Researcher: The binder covers a surface of 2-hydroxychromene-2-carboxylate isomerase, from Burkholderiales, where helices and loops form a largely nonpolar patch bordered by charged residues.

The target sequence is: MSDQRTPIDFYFDFSSPYGYFGSLHIEKLAAQYGRTVNWHAILLGPVFKVMGIAPIANVPLKGDYSHHDMERSARFHNILFKRPDVLPISSQHAARAVLWTQKNDAAKAVNLIHTLYSAYFTENIDISKLETVLRIAGDVGIDADKLTAALNDDVIKDALKAEVAASIEHGVFGSPFVIVDGESFWGFDRFGQLEVFLKNGKI

The starting design, a 70-residue minibinder, is: MTLKEQLLSAVDRAYKEGKITKKDYDEFVEVVDKVDKEGLSKKELNLANFYSQLLGDYQDEFFDAIEKLN

This is the structural model for those sequences.
Amino acid sequence: MSDQRTPIDFYFDFSSPYGYFGSLHIEKLAAQYGRTVNWHAILLGPVFKVMGIAPIANVPLKGDYSHHDMERSARFHNILFKRPDVLPISSQHAARAVLWTQKNDAAKAVNLIHTLYSAYFTENIDISKLETVLRIAGDVGIDADKLTAALNDDVIKDALKAEVAASIEHGVFGSPFVIVDGESFWGFDRFGQLEVFLKNGKI
Amino acid sequence: MTLKEQLLSAVDRAYKEGKITKKDYDEFVEVVDKVDKEGLSKKELNLANFYSQLLGDYQDEFFDAIEKLN
């Protein structure tokens, strides 16, 4: 009988290098403790504006540190990583494609997430571009004509706005952001504490 | 309609619909003026594209136009 423990909610913005690092670890971590992962592609622009902050790469002094730290973190974790020329990006097309795929071809949604992240953070491909998102989705076997129609329709645009609003209601303010059993963990650097929590039910 | 006019139209409609504050509106107008007069650095363009997420239904129009104008 399959384990029916509550899934881990994993929130990420495609513009986040640490979201990419987390995306490579979260399913293995969840599976070790009998859990599955709900993937939530979100947009942090509205959240950051409400908080009165800029993306860390654009903050004086911290930006330089963050560029150094993301490369160092990738090396520490043996993650293939190349800082893209365009960072941050506006990831609305990628997020909409993931949301649509989750609703219409769920078996391909996780592969789409990984393929988009890899294109951006290992191949320097600008996934902010609609045509690029559509090509990548097609490469993983998603119906390109249906996805093109969906990405030009208010239905999926409104659905993503609702998902972002719901994430804010749940207290999500960054990427990666993990919620499990009412406990929240912000950042890839908290995955050690997340593991202790998954193992013991507390820290 | 010129690219500058397209950018300003997107910002104005977002503001009139309550998607952005007056402060956000003024900041977007400054960005549009700068791209028109002197262009944006790569870092400035990336940040403008990131914050275009605030424009809601007008995000895509702004995103496409600012890339072409810069």
């Amino acid at each position: 009988m399959s384990d029916q423990r509550t899934p881990i909610d994993f929130y990420f913005d495609f513009s986040s290098p640490y979201g990419y690092f987390g995306s490579l670890h979260i399913e293995k971590l969840a599976a070790q403790y009998g859990r599955t992962v709900n993937w939530h592609a979100i947009l942090l622009g509205p959240v950051f504006k409400v908080m009165g902050i800029a993306p860390i790469a654009n903050v004086p002094l911290k930006g330089d540190y963050s560029h150094h730290d993301m490369e160092r973190s990738a090396r520490f974790h043996n993650i293939l990583f190349k800082r893209p020329d365009v960072l941050p990006i506006s990831s609305q097309h990628a997020a909409r494609a993931v949301l649509w795929t989750q609703k219409n071809d769920a078996a391909k949604a996780v592969n789409l997430i990984h393929t988009l992240y890899s294109a951006y953070f290992t191949e320097n491909i600008d996934i902010s571009k609609l045509e690029t998102v559509l090509r990548i989705a097609g490469d993983v076997g998603i119906d390109a004509d249906k996805l093109t129609a969906a990405l030009n329709d208010d239905v999926i645009k409104d659905a993503l706005k609702a998902e972002v609003a719901a994430s804010i209601e749940h207290g999500v303010f960054g990427s990666p952001f993990v919620i499990v059993d009412g406990e929240s963990f912000w950042g890839f650097d908290r995955f050690g504490q997340l593991e202790v929590f998954l193992k013991n039910g507390k820290i | 309609m010129t690219l500058k006019e397209q950018l300003l139209s997107a910002v104005d409609r977002a503001y009139k619909e309550g998607k952005i504050t007056k402060k956000d509106y003024d900041e977007f107008v400054e960005v549009v003026d700068k791209v028109d007069k002197e262009g944006l650095s790569k870092k400035e363009l990336n940040l403008a594209n990131f914050y275009s997420q605030l424009l809601g239904d007008y995000q895509d129009e702004f995103f496409d136009a600012i890339e072409k104008l810069n």

How do they meet?

Modeller: All the structures and outcomes here come from computational prediction, not measurement. The binder's helix 3 lies across target G45, F48, P55 and P88. Helix 2 meets target K49, the loop after helix 3 faces target K161, and helix 4 reaches target Q92 and R96. Each candidate is compared with the baseline, the best design so far.

Researcher: What comes of G to D at position 56, in the loop after helix 3?

Modeller: This substitution is predicted to improve binding. The glycine has no consistent contact with the target, whereas the aspartate rests against target K161 and forms a salt bridge with it. That pairing of opposite charges probably explains the gain, and D56 enters the baseline.

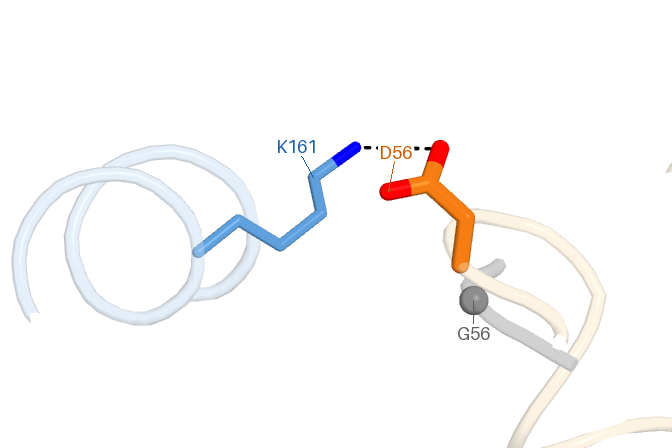
G to D at binder position 56 beside target K161, with the old residue gray, the new one orange and the target blue. Throughout, dashed lines are the polar contacts of just the one model drawn; the text counts only contacts that most of the models share.

Researcher: What about K to E at position 43 with F to M at position 50, both in helix 3?

Modeller: The pair is predicted to impair binding, so the baseline stays. Binder F50 nestles among target L44, G45, F48, P55 and P88, and methionine loses L44 and F48. A flexible chain may fill this space less well than a flat ring. Position 43 only grazes the target either way, but its charge reversal could also contribute.

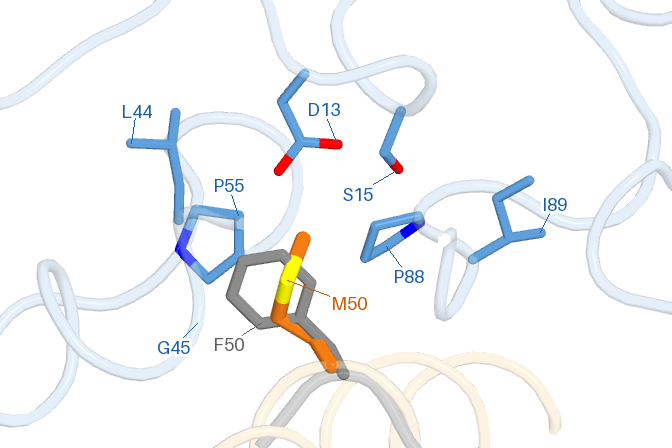
F to M at binder position 50, with target residues including L44, G45, P55 and P88.

Researcher: And L to T at position 47 and S to T at position 52, in helix 3, with F to S at position 63, in helix 4?

Modeller: This candidate is predicted to impair binding and is set aside. Binder L47 leans on target P55, and binder F63 on target S90 and S128. Their replacements instead hydrogen bond to target N58 and Q92, respectively, while position 52 remains marginal. The new bonds may not repay the lost packing.

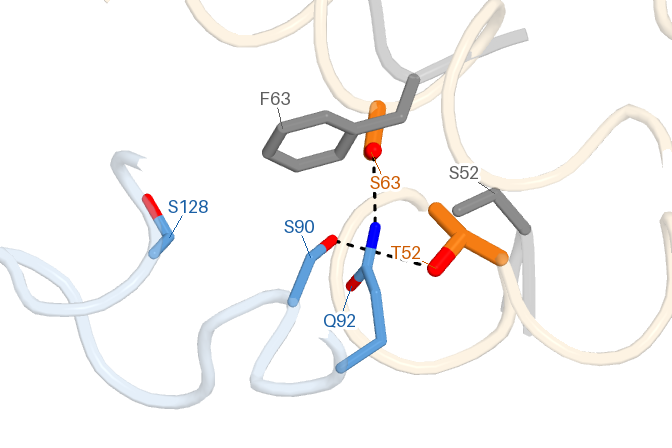
F to S at binder position 63 and S to T at position 52, with target S90, Q92 and S128.

Researcher: How does F to E at position 50 fare with D to E at position 56?

Modeller: Together they are predicted to impair binding severely, and the baseline holds. The binder cannot be placed reliably, so its new contacts are unknown. Burying a charge in the nonpolar site of binder F50 is a plausible cause, though lengthening the partner of target K161 may also matter.

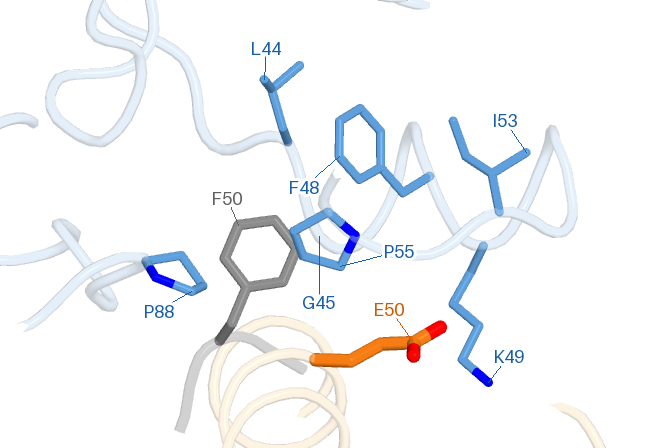
F to E at binder position 50, laid onto the earlier design's pose, with target residues including L44, F48 and P55.

Researcher: Take D to S at position 24 in helix 2, L to A at position 54 in helix 3, and D to E at position 60 in helix 4.

Modeller: The combination is predicted to improve binding and becomes the baseline. Binder S24 gives up a salt bridge to target K49 but still touches it. Binder A54 meets target P46 as well as K49, and binder F28 and Y51 gain contact with target K49 and F48, respectively. Binder E60 keeps the salt bridge to target R96 but loses the bonds to Q92 and K157. Smaller side chains may let the helices settle closer, although no single substitution can take the credit.

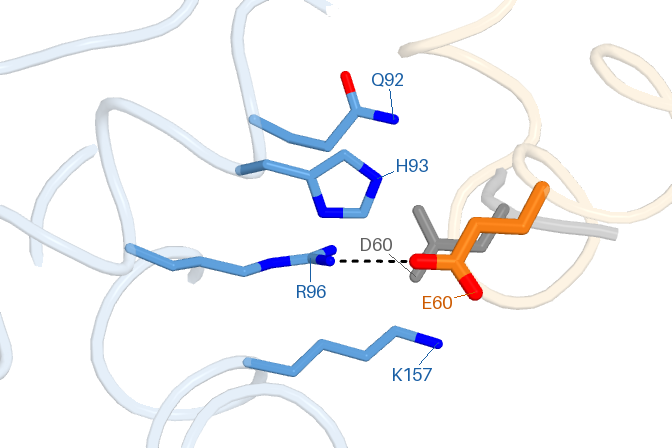
D to E at binder position 60, with target Q92, H93, R96 and K157.

Researcher: What happens with L to D at position 47 and F to L at position 50?

Modeller: They are predicted to impair binding greatly, and neither is kept. No dependable arrangement emerges. Aspartate puts a charge where binder L47 meets target P55 and N58, and leucine lacks the broad face of binder F50. Either could undermine the packing.

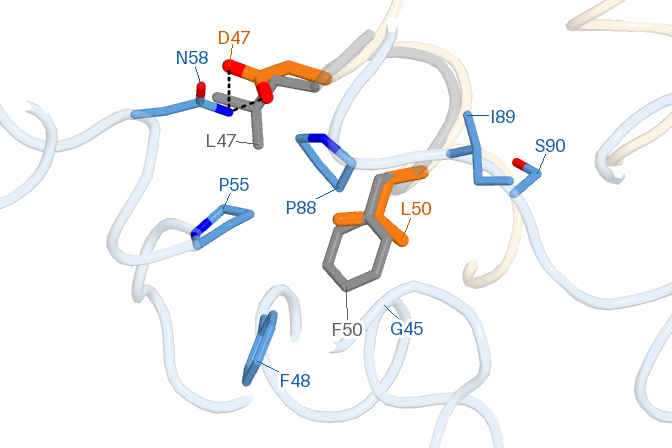
F to L at binder position 50 and L to D at position 47, with target residues including F48, P55 and N58.

Researcher: And F to N at position 50 alone?

Modeller: By itself, it is predicted to impair binding severely, so F50 stays. The binder's placement becomes uncertain. This candidate isolates the position, and suggests that a small polar amide cannot replace a ring lying against target L44, F48 and the nearby prolines.

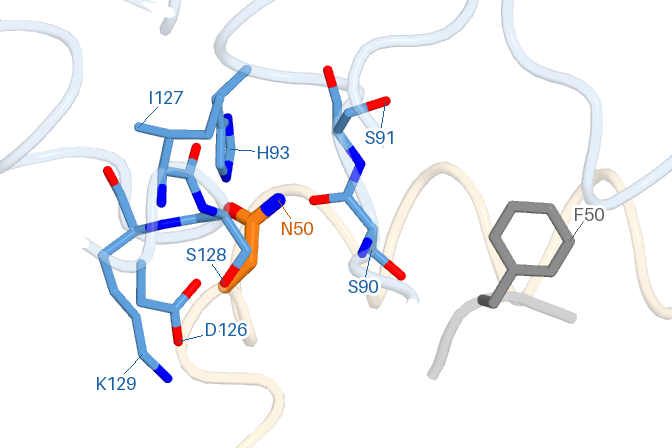
F to N at binder position 50, laid onto the earlier design's pose, with target residues including S90, S91 and H93.

Researcher: What of K to Q at position 43 with Q to N at position 59, in helix 4?

Modeller: These are predicted to impair binding sharply, leaving the baseline unchanged. Binder Q43 gains a hydrogen bond to target N58, but binder N59 loses the glutamine's bond to target Q92. Binder A54 also parts from target P46, and binder D57 from target K161. Those losses apparently outweigh the gain.

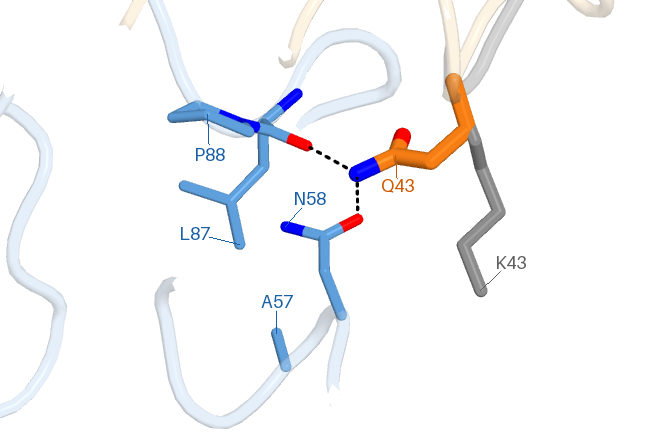
K to Q at binder position 43, with target A57, N58, L87 and P88.

Researcher: How about E to T at position 27, in helix 2, with F to S at position 50?

Modeller: The pair is predicted to impair binding heavily and is dropped. Where the binder sits is unclear. Threonine cannot keep the salt bridge from binder E27 to target K49, and serine would leave the phenylalanine's site largely empty. The asparagine result suggests that losing the ring could be enough.

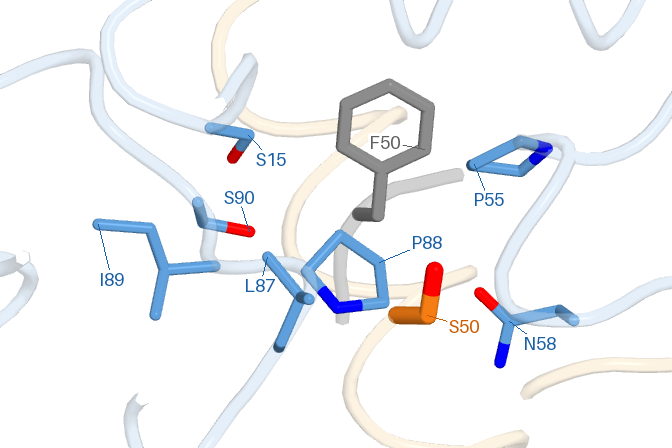
F to S at binder position 50, laid onto the earlier design's pose, with target residues including P55, P88 and I89.

Researcher: Consider K to S at position 43 with A to G at position 54.

Modeller: This is predicted to impair binding greatly, so the baseline remains. Binder S43 makes no lasting contact, and binder G54 loses the alanine's hold on target P46 and K49. Binder Q53 switches its hydrogen bond from the backbone of target G45 to that of S91, and the D56 salt bridge to target K161 disappears. Glycine offers no side chain and tends to destabilize helices, which may shift the interface.

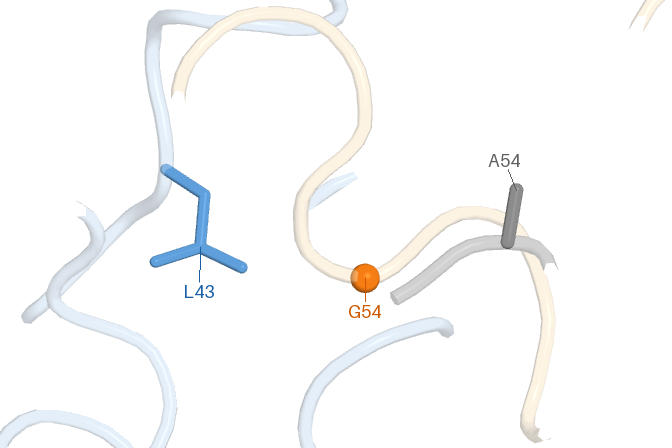
A to G at binder position 54 near target L43, with the old binder laid onto the new pose.

Researcher: What follows from N to F at position 46, F to Y at position 50 and Y to N at position 51, all in helix 3?

Modeller: The trio is predicted to impair binding severely, and none carries forward. No trustworthy pose results. The substitutions add bulk beside target V86, put a hydroxyl into a nonpolar site, and remove binder Y51, which touches target F48 and K49 and hydrogen bonds to the backbone of target I53. Their effects cannot be separated.

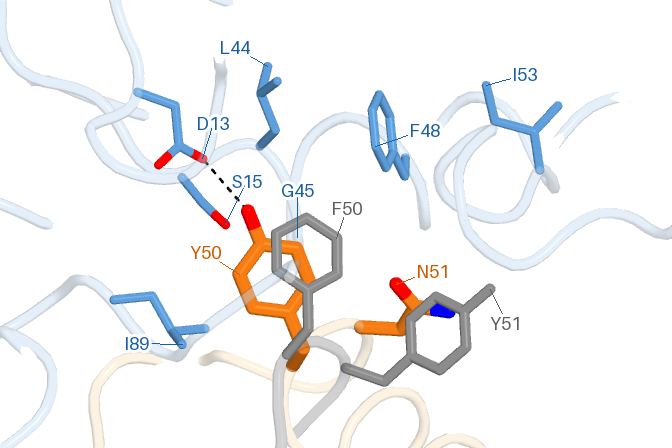
F to Y at binder position 50 and Y to N at position 51, with target residues including L44, F48 and I53.

Researcher: And N to M at position 46 alone?

Modeller: It is predicted to impair binding, so N46 remains. Methionine keeps the contact with target V86 and adds one with target L87. The contacts do not explain this result.

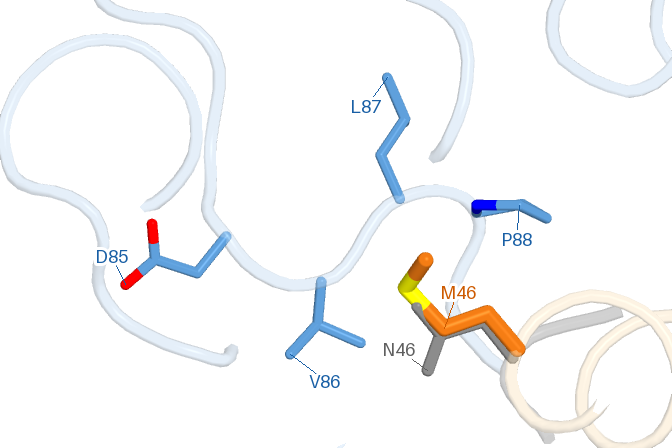
N to M at binder position 46, with target D85, V86, L87 and P88.

Researcher: What does Q to E at position 53, in helix 3, do?

Modeller: That substitution is predicted to improve binding, and joins the baseline. Glutamate keeps the contacts with target L43 and P46 and the hydrogen bond to the backbone of G45. It also fits against target G45 and S90 and bonds to the backbone of S91. A carboxylate accepts hydrogen bonds well from backbone NH groups, which seems to outweigh repulsion from nearby target D13.

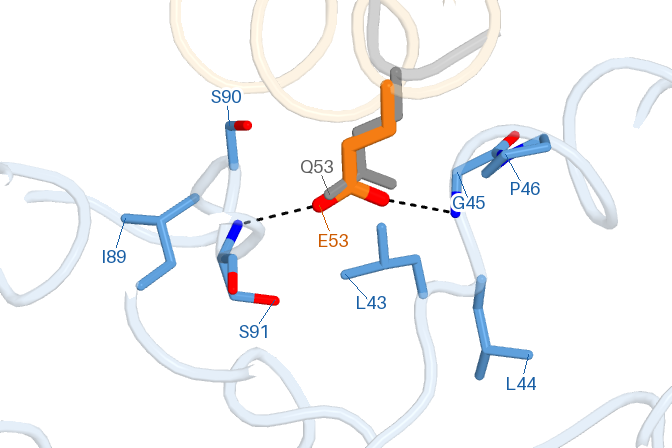
Q to E at binder position 53, with target residues including G45, P46, S90 and S91.

Researcher: How about Q to S at position 59 with E to D at position 60?

Modeller: Together they are predicted to improve binding, and both enter the baseline. Binder S59 hydrogen bonds to target Q92, whereas the glutamine bonds to target S90. Binder D60 keeps the salt bridges that E60 now makes to target R96 and K157, and trades contact with H93 for a hydrogen bond to Q92. Binder F63 also regains target S128. The fit around target Q92 may be better, though shortness alone is no explanation, given the candidate with asparagine at position 59.

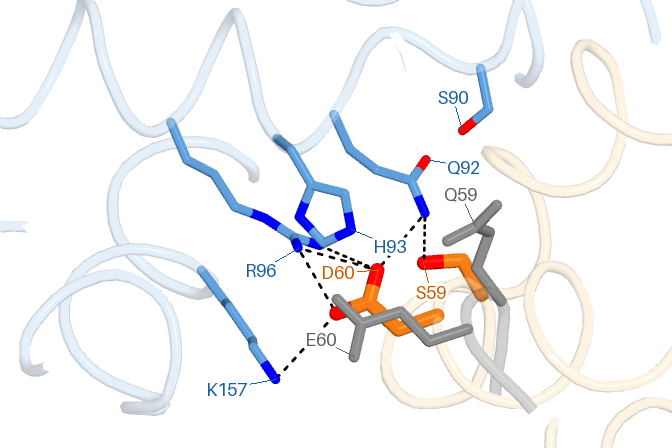
E to D at binder position 60 and Q to S at position 59, with target residues including Q92, R96 and K157.

Researcher: What about K to R at position 43 with D to Y at position 60?

Modeller: This candidate is predicted to impair binding sharply, and the baseline stands. Binder R43 gains packing and a backbone hydrogen bond with target N58. Binder Y60, however, only skims target Q92 and H93, losing the hydrogen bond and the salt bridges to R96 and K157. Removing the acid from this basic patch is the likelier cause.

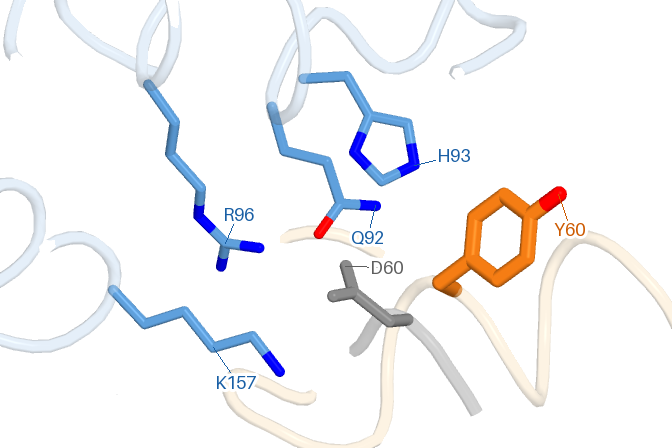
D to Y at binder position 60, with target Q92, H93, R96 and K157.

Researcher: And N to I at position 49, in helix 3?

Modeller: Isoleucine is predicted to impair binding greatly and is not adopted. It presses against target S90, which the asparagine only brushes. Binder E53 then bonds to target S90 but loses its packing and backbone hydrogen bond with target G45. The branched side chain may push the glutamate out of place.

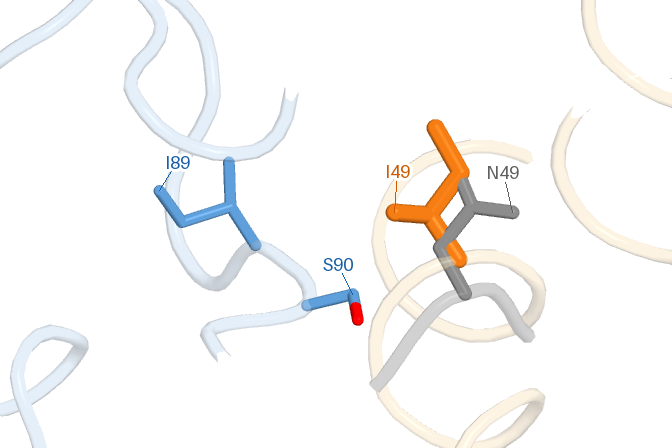
N to I at binder position 49, with target I89 and S90.

Researcher: Which design comes out best overall?

Modeller: The one with D to S at position 24, Q to E at 53, L to A at 54, G to D at 56 and Q to S at 59, with position 60 back at its original aspartate. It is predicted to improve binding greatly over the start, and its modelled interface is confident.

Its sequence is: MTLKEQLLSAVDRAYKEGKITKKSYDEFVEVVDKVDKEGLSKKELNLANFYSEALDDYSDEFFDAIEKLN

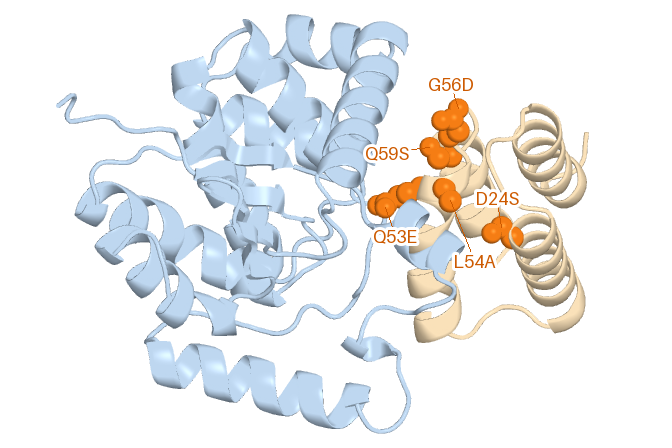
The final complex, with the target pale blue, the binder pale orange and side chains that differ from the start as orange spheres.

Researcher: So what does this target want from a binder?

Modeller: The predictions favor a phenylalanine at binder position 50, seated among target L44, F48, P55 and P88, with L47 and Y51 alongside. They favor acids at binder position 53 for the backbone of target G45 and S91, at 56 for target K161, and at 60 for target R96 and K157. With less certainty, since these only change in groups, they favor small S24 and A54 beside E27 around target K49, S59 for target Q92, and F63 against target S90 and S128.

They disfavor replacing binder F50, or swapping the asparagines at 46 and 49 for the larger nonpolar residues tried. Glycine at binder position 54, tyrosine at 60 and changes at 43 appear only in combinations predicted to impair binding. An added contact is no guarantee of a predicted gain, especially when it displaces an existing one.